The binder covers a helical stretch of the target, with exposed aromatic and aliphatic side chains at one end, charged ones further along, and loops on its flanks. The target is a phosphoribosyltransferase domain-containing protein from a Chloroflexota bacterium, and the design is an 81-residue minibinder.

Target sequence: MTTMLPETPPFADRKEAGRQLARLLSYMSGREDLVVVGLAPAAIPVAAEVAEVLEAPLDVLVVRPLIVPGPSQISIGAVTSGGIRSIDEPLVARMRLPAWAAGFLAAIESSEAAQTEHRLREGRSRSSLGDRRVVIVDDGLASSNELKAAVAEVRLRWPARIFLASPVLAAGIALDLRTQGVETDCLYEDEIERRGAAPFWYSDPALPTFSEVRRTLEQARRRSCPQWAAPIALLA

Starting binder: MKTYEEQRRELEEFLSQYVDEEEAREILDEFSPEEIRELYEEFLSAEERRERRDEDDEDHDFFALRTFYQAAFAIILRRGR

Here is the predicted structure of the unmutated complex.
Amino acid sequence: MTTMLPETPPFADRKEAGRQLARLLSYMSGREDLVVVGLAPAAIPVAAEVAEVLEAPLDVLVVRPLIVPGPSQISIGAVTSGGIRSIDEPLVARMRLPAWAAGFLAAIESSEAAQTEHRLREGRSRSSLGDRRVVIVDDGLASSNELKAAVAEVRLRWPARIFLASPVLAAGIALDLRTQGVETDCLYEDEIERRGAAPFWYSDPALPTFSEVRRTLEQARRRSCPQWAAPIALLA
Amino acid sequence: MKTYEEQRRELEEFLSQYVDEEEAREILDEFSPEEIRELYEEFLSAEERRERRDEDDEDHDFFALRTFYQAAFAIILRRGR
């Protein structure tokens, strides 16, 4: 864990951050009860590197913030592709939003999250998380609301343990997650929380394209198909 | 030019791809006929841009949805709520 903030972007891109994060997590490698869950789409390049080093299956979870349109870009919660809807009701009240408005935003964003996951899965089932060590991987830029929603969804799927791994994690978020029984790992712990912008952490902050995310997932799936279970065409 | 009822029906059908029919109706019930026309015009503009881009780009479906809720929230915030 690093308590000092970097002077320049510490990572060239998400893939490089993933390689560094994977080295930090290598003590977990070889366990057969691991599953890596990348927060899609942005964190999939990070999560793929982690899954490769840990020799673990890679799965996805889509999490979307509930951003009220306007100049402030205020988040009032988050939703997941698995059905979690987490609304900051005290904030909604302080903003004097109509009661239905938060529900509307949650409904629309939940539908977008579900459709995104559906497209990324290309017909494949979700990984079983029951009794497993689940490593949730972020790219460092998800908000507290998004990380909490991801944890809530994974917890509903009965894991043995939950880890949250990220190149960067705000100190307050890390503490909060740990008090909830989530183990946290990060390369940088951001004490001030003033540097949420991608260009501060990444020299190349470009998000992965949908095509790149699909390709990355397919490559991870091939790794998870041992030779004894290889397609019949290869064995014949 | 389409009537209010035609505009509302098309918006209901659009929203029903993402929320159930009861939720779609409840959302639209909060807007005046003038506001429904505004929402409908934003929806048409988004659909015209989608048609000009590329039919195979899966991200275009989310564009119309984002345009719709941004317009809806702009109306809500303009009311001073």

All structures, and all verdicts on whether binding rises, falls or holds, are computed rather than measured. Each trial modifies the incumbent, the best design so far, and is compared with it.

## Trial 1: F73L

What's the binding verdict on F73L?

Result: Indifferent, with no real change predicted. In binder helix 4, Phe73 rests against target Val68, Pro69, Ala101 and Leu105. Leucine keeps only Pro69, and binder Tyr69 loses its hydrogen bond to target Glu109. A new contact between binder Leu65 and target Phe104 may compensate. The starting design remains the incumbent.

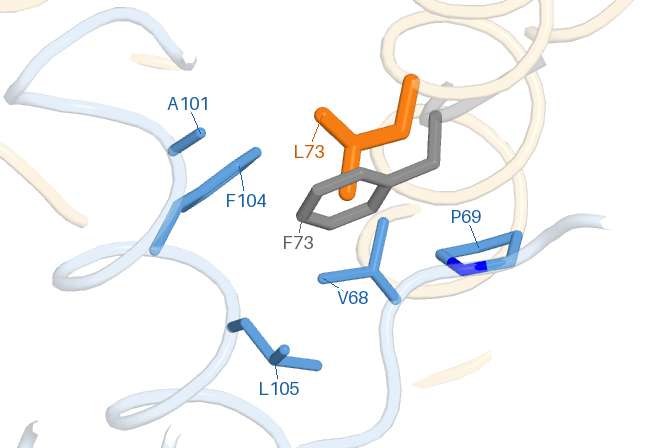
F73L, with the old side chain gray, the new one orange, and target Val68, Pro69, Ala101, Phe104 and Leu105 blue. In every panel, a dashed line is a polar contact in that particular model; the text counts only contacts that most of the models share.

## Trial 2: F62L and L77A

Does F62L with L77A help, hurt or stay neutral?

Result: Neutral, by prediction. In a binder loop, Phe62 meets target Glu112 and Gln115, whereas leucine meets Ser111 and Glu112. Leu77, in binder helix 4, only grazes the target, so alanine probably gives up little. Neither substitution is kept.

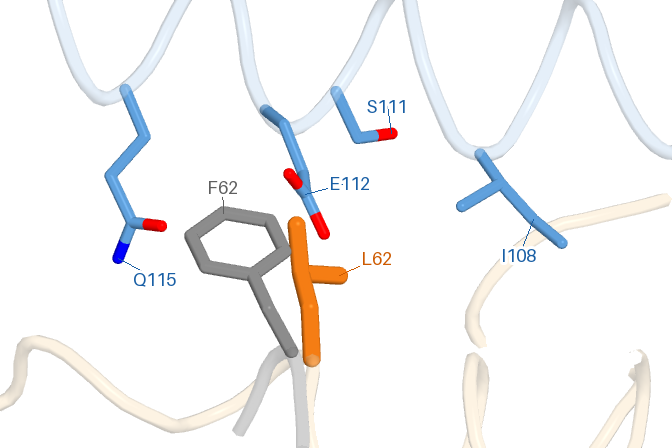
F62L beside target Ile108, Ser111, Glu112 and Gln115, with the old binder overlaid on the new pose.

## Trial 3: E58D

What does E58D mean for target engagement?

Result: No change in engagement is expected. Binder loop residue Glu58 lies against target Arg119 and forms a salt bridge with Arg214. The shorter aspartate loses both and just brushes target Gln115, suggesting those contacts contribute little. The incumbent stays.

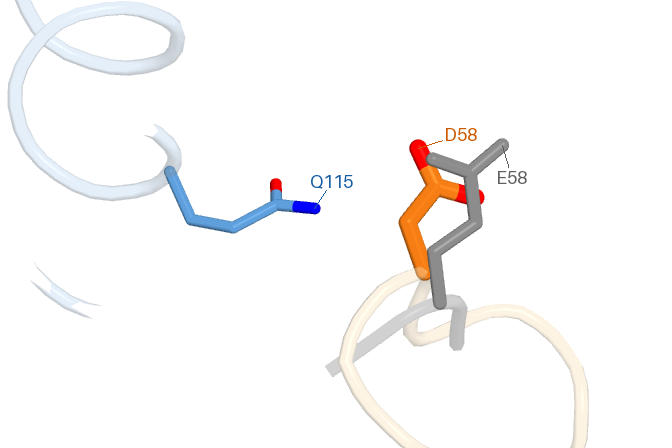
E58D near target Gln115, with the old binder overlaid on the new pose.

## Trial 4: Y18S

With Y18S, does the binder hold the target any differently?

Result: Yes, its predicted hold is far weaker. Tyr18, in binder helix 1, touches target Ser111. The serine variant cannot be placed reliably, so its contacts are unknown, but this position plausibly needs nonpolar bulk. The substitution is dropped.

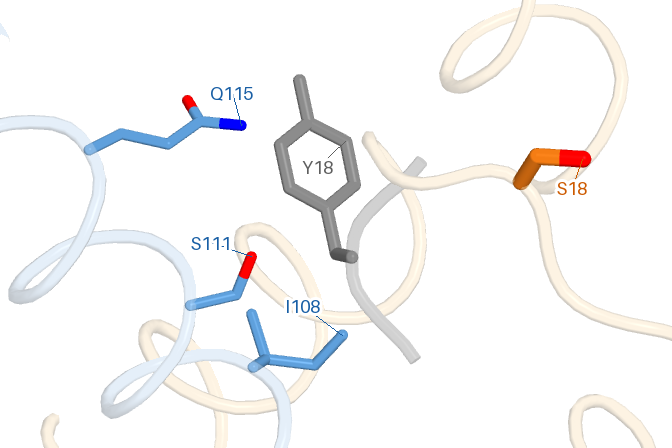
Y18S overlaid on the earlier pose, near target Ile108, Ser111 and Gln115.

## Trial 5: E58A

If the binder carries E58A, does binding get stronger?

Result: No, modelled binding stays about the same. Alanine makes no lasting target contact from this loop, further evidence that the glutamate's contacts with the target arginines are dispensable. The incumbent stands.

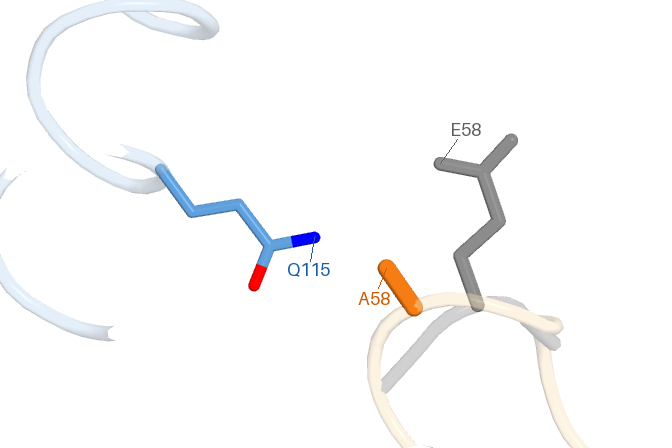
E58A near target Gln115, with the old binder overlaid on the new pose.

## Trial 6: E23D and R81M

What's the binding verdict on E23D with R81M?

Result: Indifferent, with computed binding essentially unchanged. Position 23, in binder helix 2, has no stable target contact with either acid. The binder's terminal Arg81 only skims target Met95 and Arg96, so methionine probably sacrifices little by losing touch. Neither is retained.

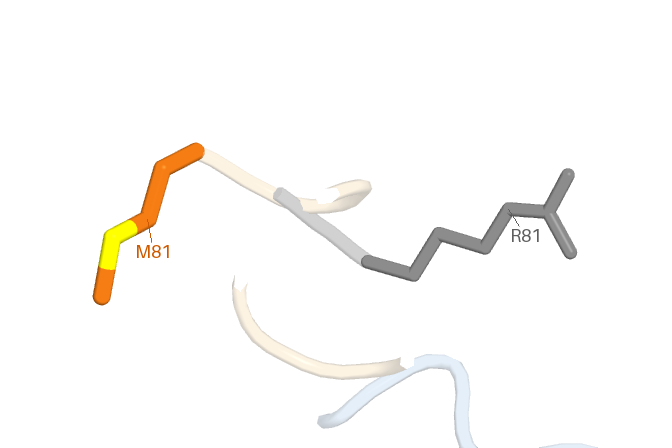
R81M, with the old binder overlaid on the new pose and no target residue close enough to draw.

## Trial 7: Y18L

How would you rate Y18L: helps, hurts or neutral?

Result: It helps predicted binding. Where tyrosine touches target Ser111, leucine settles against Phe104, Ala107 and Ile108, a nonpolar patch that likely suits its branched hydrocarbon side chain. The pose also shifts: binder Tyr69 gains target Trp100 but loses its hydrogen bond to Glu109, and binder Asp61 gains one to target Gln115. This variant becomes the incumbent.

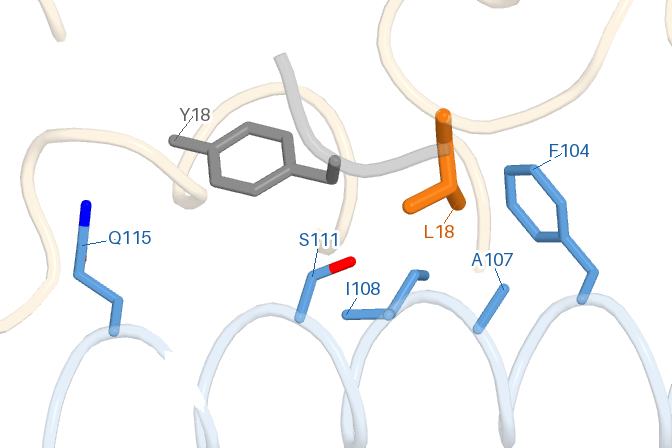
Y18L beside target Phe104, Ala107, Ile108 and Ser111.

## Trial 8: E58Y

What consequence do you predict for target engagement from E58Y?

Result: Stronger engagement is expected. In the incumbent, binder Glu58 merely brushes target Arg119 and Phe210. Tyrosine fits against target Pro41, Thr116, Thr209 and Phe210, and hydrogen-bonds to the backbone of the last two. Binder Asp56 also gains contact with Phe210. A ring tipped with a hydroxyl seems to exploit a site that aspartate and alanine, tried in the earlier pose, do not reach. E58Y is carried forward.

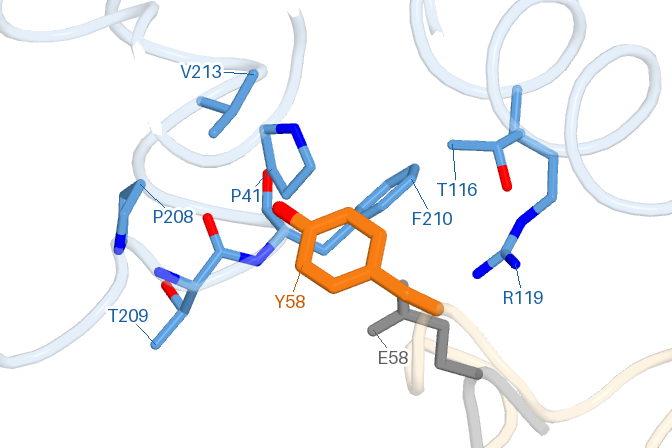
E58Y among target Pro41, Thr116, Thr209 and Phe210.

## Trial 9: I27E

Does swapping in I27E alter the binder's hold?

Result: Yes, it is predicted to lose much of its hold. Ile27, in binder helix 2, lies against target Trp100 and Phe104. No trustworthy pose emerges with glutamate, probably because burying a charge against those rings is costly. Isoleucine stays.

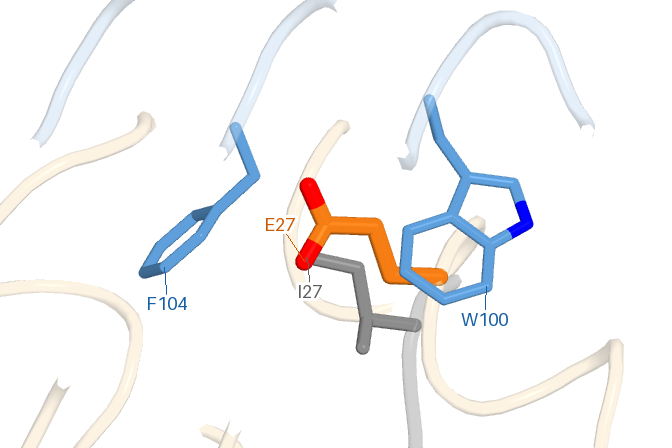
I27E beside target Trp100 and Phe104.

## Trial 10: D61K

Would a binder carrying D61K bind more strongly?

Result: No, predicted binding weakens instead. Binder loop residue Asp61 touches target Gln115 and sits near the like-charged Glu112. Lysine removes that repulsion but finds no steady partner. Binder Glu55, Asp56 and Asp59 also lose their respective links to target Arg119, Phe210 and Arg64, so the charge reversal may unsettle the whole loop. Aspartate stays.

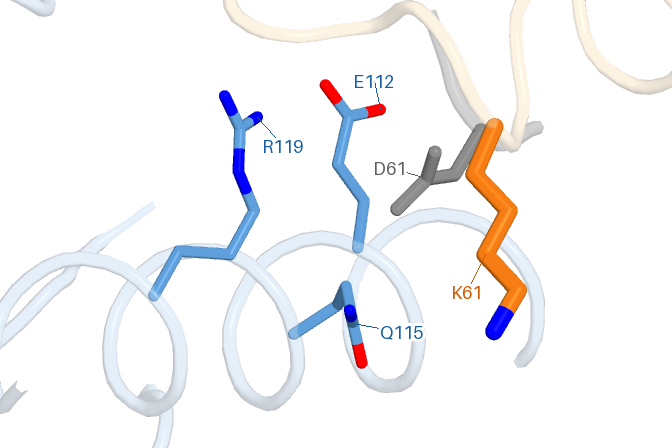
D61K near target Glu112, Gln115 and Arg119.

## Trial 11: E55F

What's the verdict on binding for E55F?

Result: Unfavorable, with weaker binding predicted. This binder loop position hydrogen-bonds to target Arg119 through its backbone with either side chain, so local contacts do not explain the decline. Elsewhere, binder Ile27 loses target Phe104. The incumbent is unchanged.

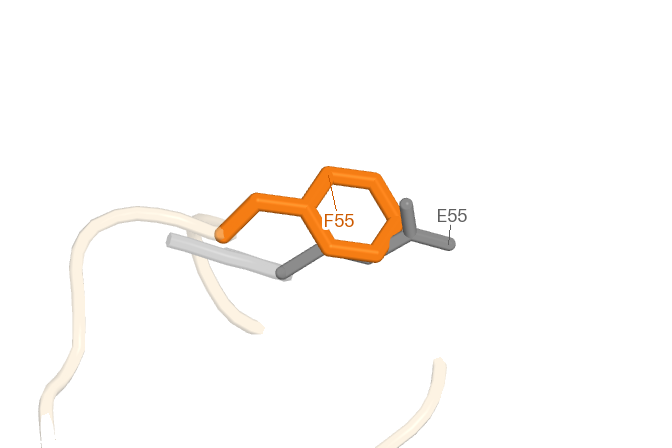
E55F, with no target residue near enough to draw.

## Trial 12: F73L and I76V

Is F73L with I76V helpful, harmful or neutral?

Result: Helpful, as computed. In binder helix 4, position 73 trades target Val68 and Leu97 for Pro98 while keeping Pro69. Position 76 touches target Pro98 before and after. Smaller side chains may sit more comfortably against these target loops, but neither substitution can take the credit: F73L alone is neutral in an earlier design, and I76V is untested alone. Both enter the incumbent.

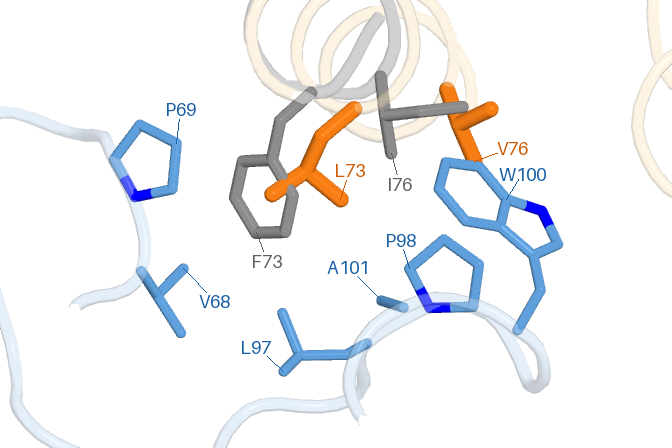
F73L and I76V near target Val68, Pro69, Leu97 and Pro98.

## Trial 13: D56F and Q70F

What happens to target engagement with D56F and Q70F?

Result: Weaker engagement is expected. Binder loop position 56 still touches target Phe210, and position 70, in binder helix 4, still touches target Pro69. The rings gain no new partners, while binder Tyr69 loses target Pro69. Crowding is possible, but the two effects cannot be separated. Both are discarded.

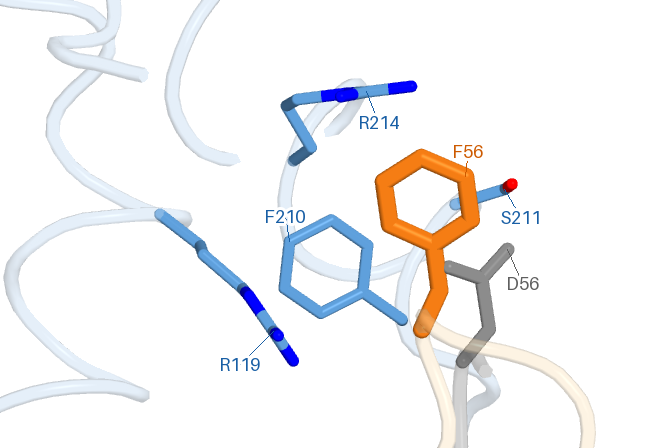
D56F near target Arg119, Phe210, Ser211 and Arg214.

## Trial 14: V19M

Does the V19M variant hold onto the target differently?

Result: Yes, it is predicted to hold on better. From a binder loop, Val19 scarcely reaches target Phe104. The longer, flexible methionine lies against that ring, likely filling out the nonpolar cluster around it. Binder Ile27 also regains Phe104, and binder Leu73 adds target Trp100. V19M is kept.

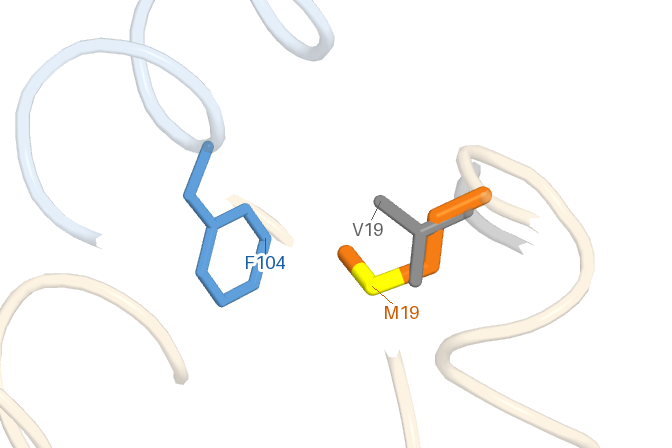
V19M beside target Phe104.

## Trial 15: R66K

Does binding strengthen if the binder carries R66K?

Result: No, computed binding stays about the same. Arg66, in binder helix 4, touches target Ile108 and forms salt bridges with Glu109 and Glu112. Lysine keeps all but the Glu112 bridge. Binder Tyr58 loses hydrogen bonds to the target backbone, while binder Glu55 gains a salt bridge to target Arg214, so gains may offset losses. Arginine stays.

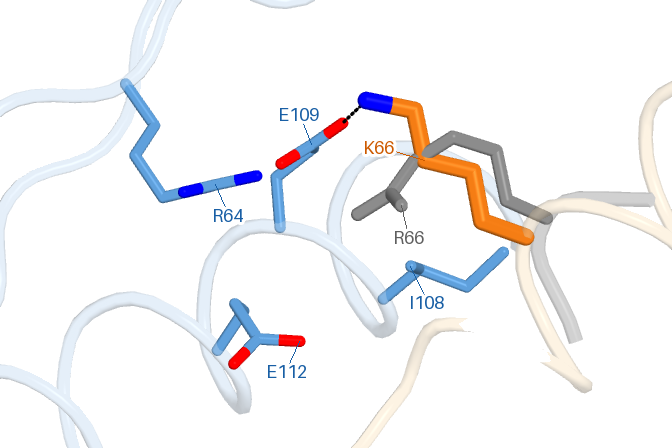
R66K among target Arg64, Ile108, Glu109 and Glu112.

## Trial 16: L73W

What's the binding verdict on L73W?

Result: Unfavorable, with weaker modelled binding. Binder Leu73 touches target Pro69, Pro98 and Trp100. Tryptophan loses Trp100 but adds Val68, Leu97, Ala101 and a hydrogen bond to the Pro69 backbone. These contacts do not explain the decline; since phenylalanine and leucine are both tolerated, the larger ring may strain the fit. Leucine stays.

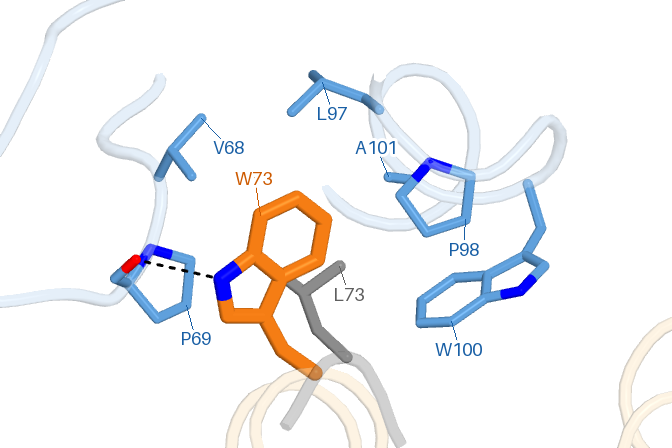
L73W among target Val68, Pro69, Leu97, Pro98, Trp100 and Ala101.

## What the target wants

The best design carries Y18L, V19M, E58Y, F73L and I76V. Its predicted binding is far better than the starting design's, and its interface is modelled with confidence.

Final binder: MKTYEEQRRELEEFLSQLMDEEEAREILDEFSPEEIRELYEEFLSAEERRERRDEDDYDHDFFALRTFYQAALAIVLRRGR

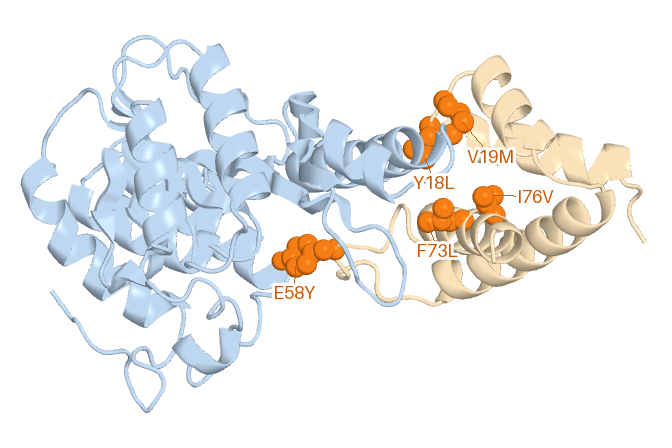
The final complex, with the target pale blue, the binder pale orange, and side chains that differ from the start as orange spheres.

The predictions favor a nonpolar cover over target Trp100, Phe104 and Ile108. Binder Leu18, Met19 and Ile27 supply it, together with Leu15, Phe68 and Tyr69, which no trial varies. Serine at binder position 18 and glutamate at 27 bring the largest predicted losses.

Near target Pro69 and Pro98, they favor moderately sized aliphatic side chains, with binder Leu73 and Val76 taken as a pair, and disfavor tryptophan at 73. At target Thr209 and Phe210, they favor binder Tyr58, which offers both ring packing and hydrogen bonds to the backbone.

Across the charged surface, either arginine or lysine serves at binder position 66, opposite target Glu109. The predictions favor keeping binder Glu55, Asp56, Asp61 and Gln70, and avoiding lysine at 61, phenylalanine at 55, and phenylalanines at 56 and 70 together.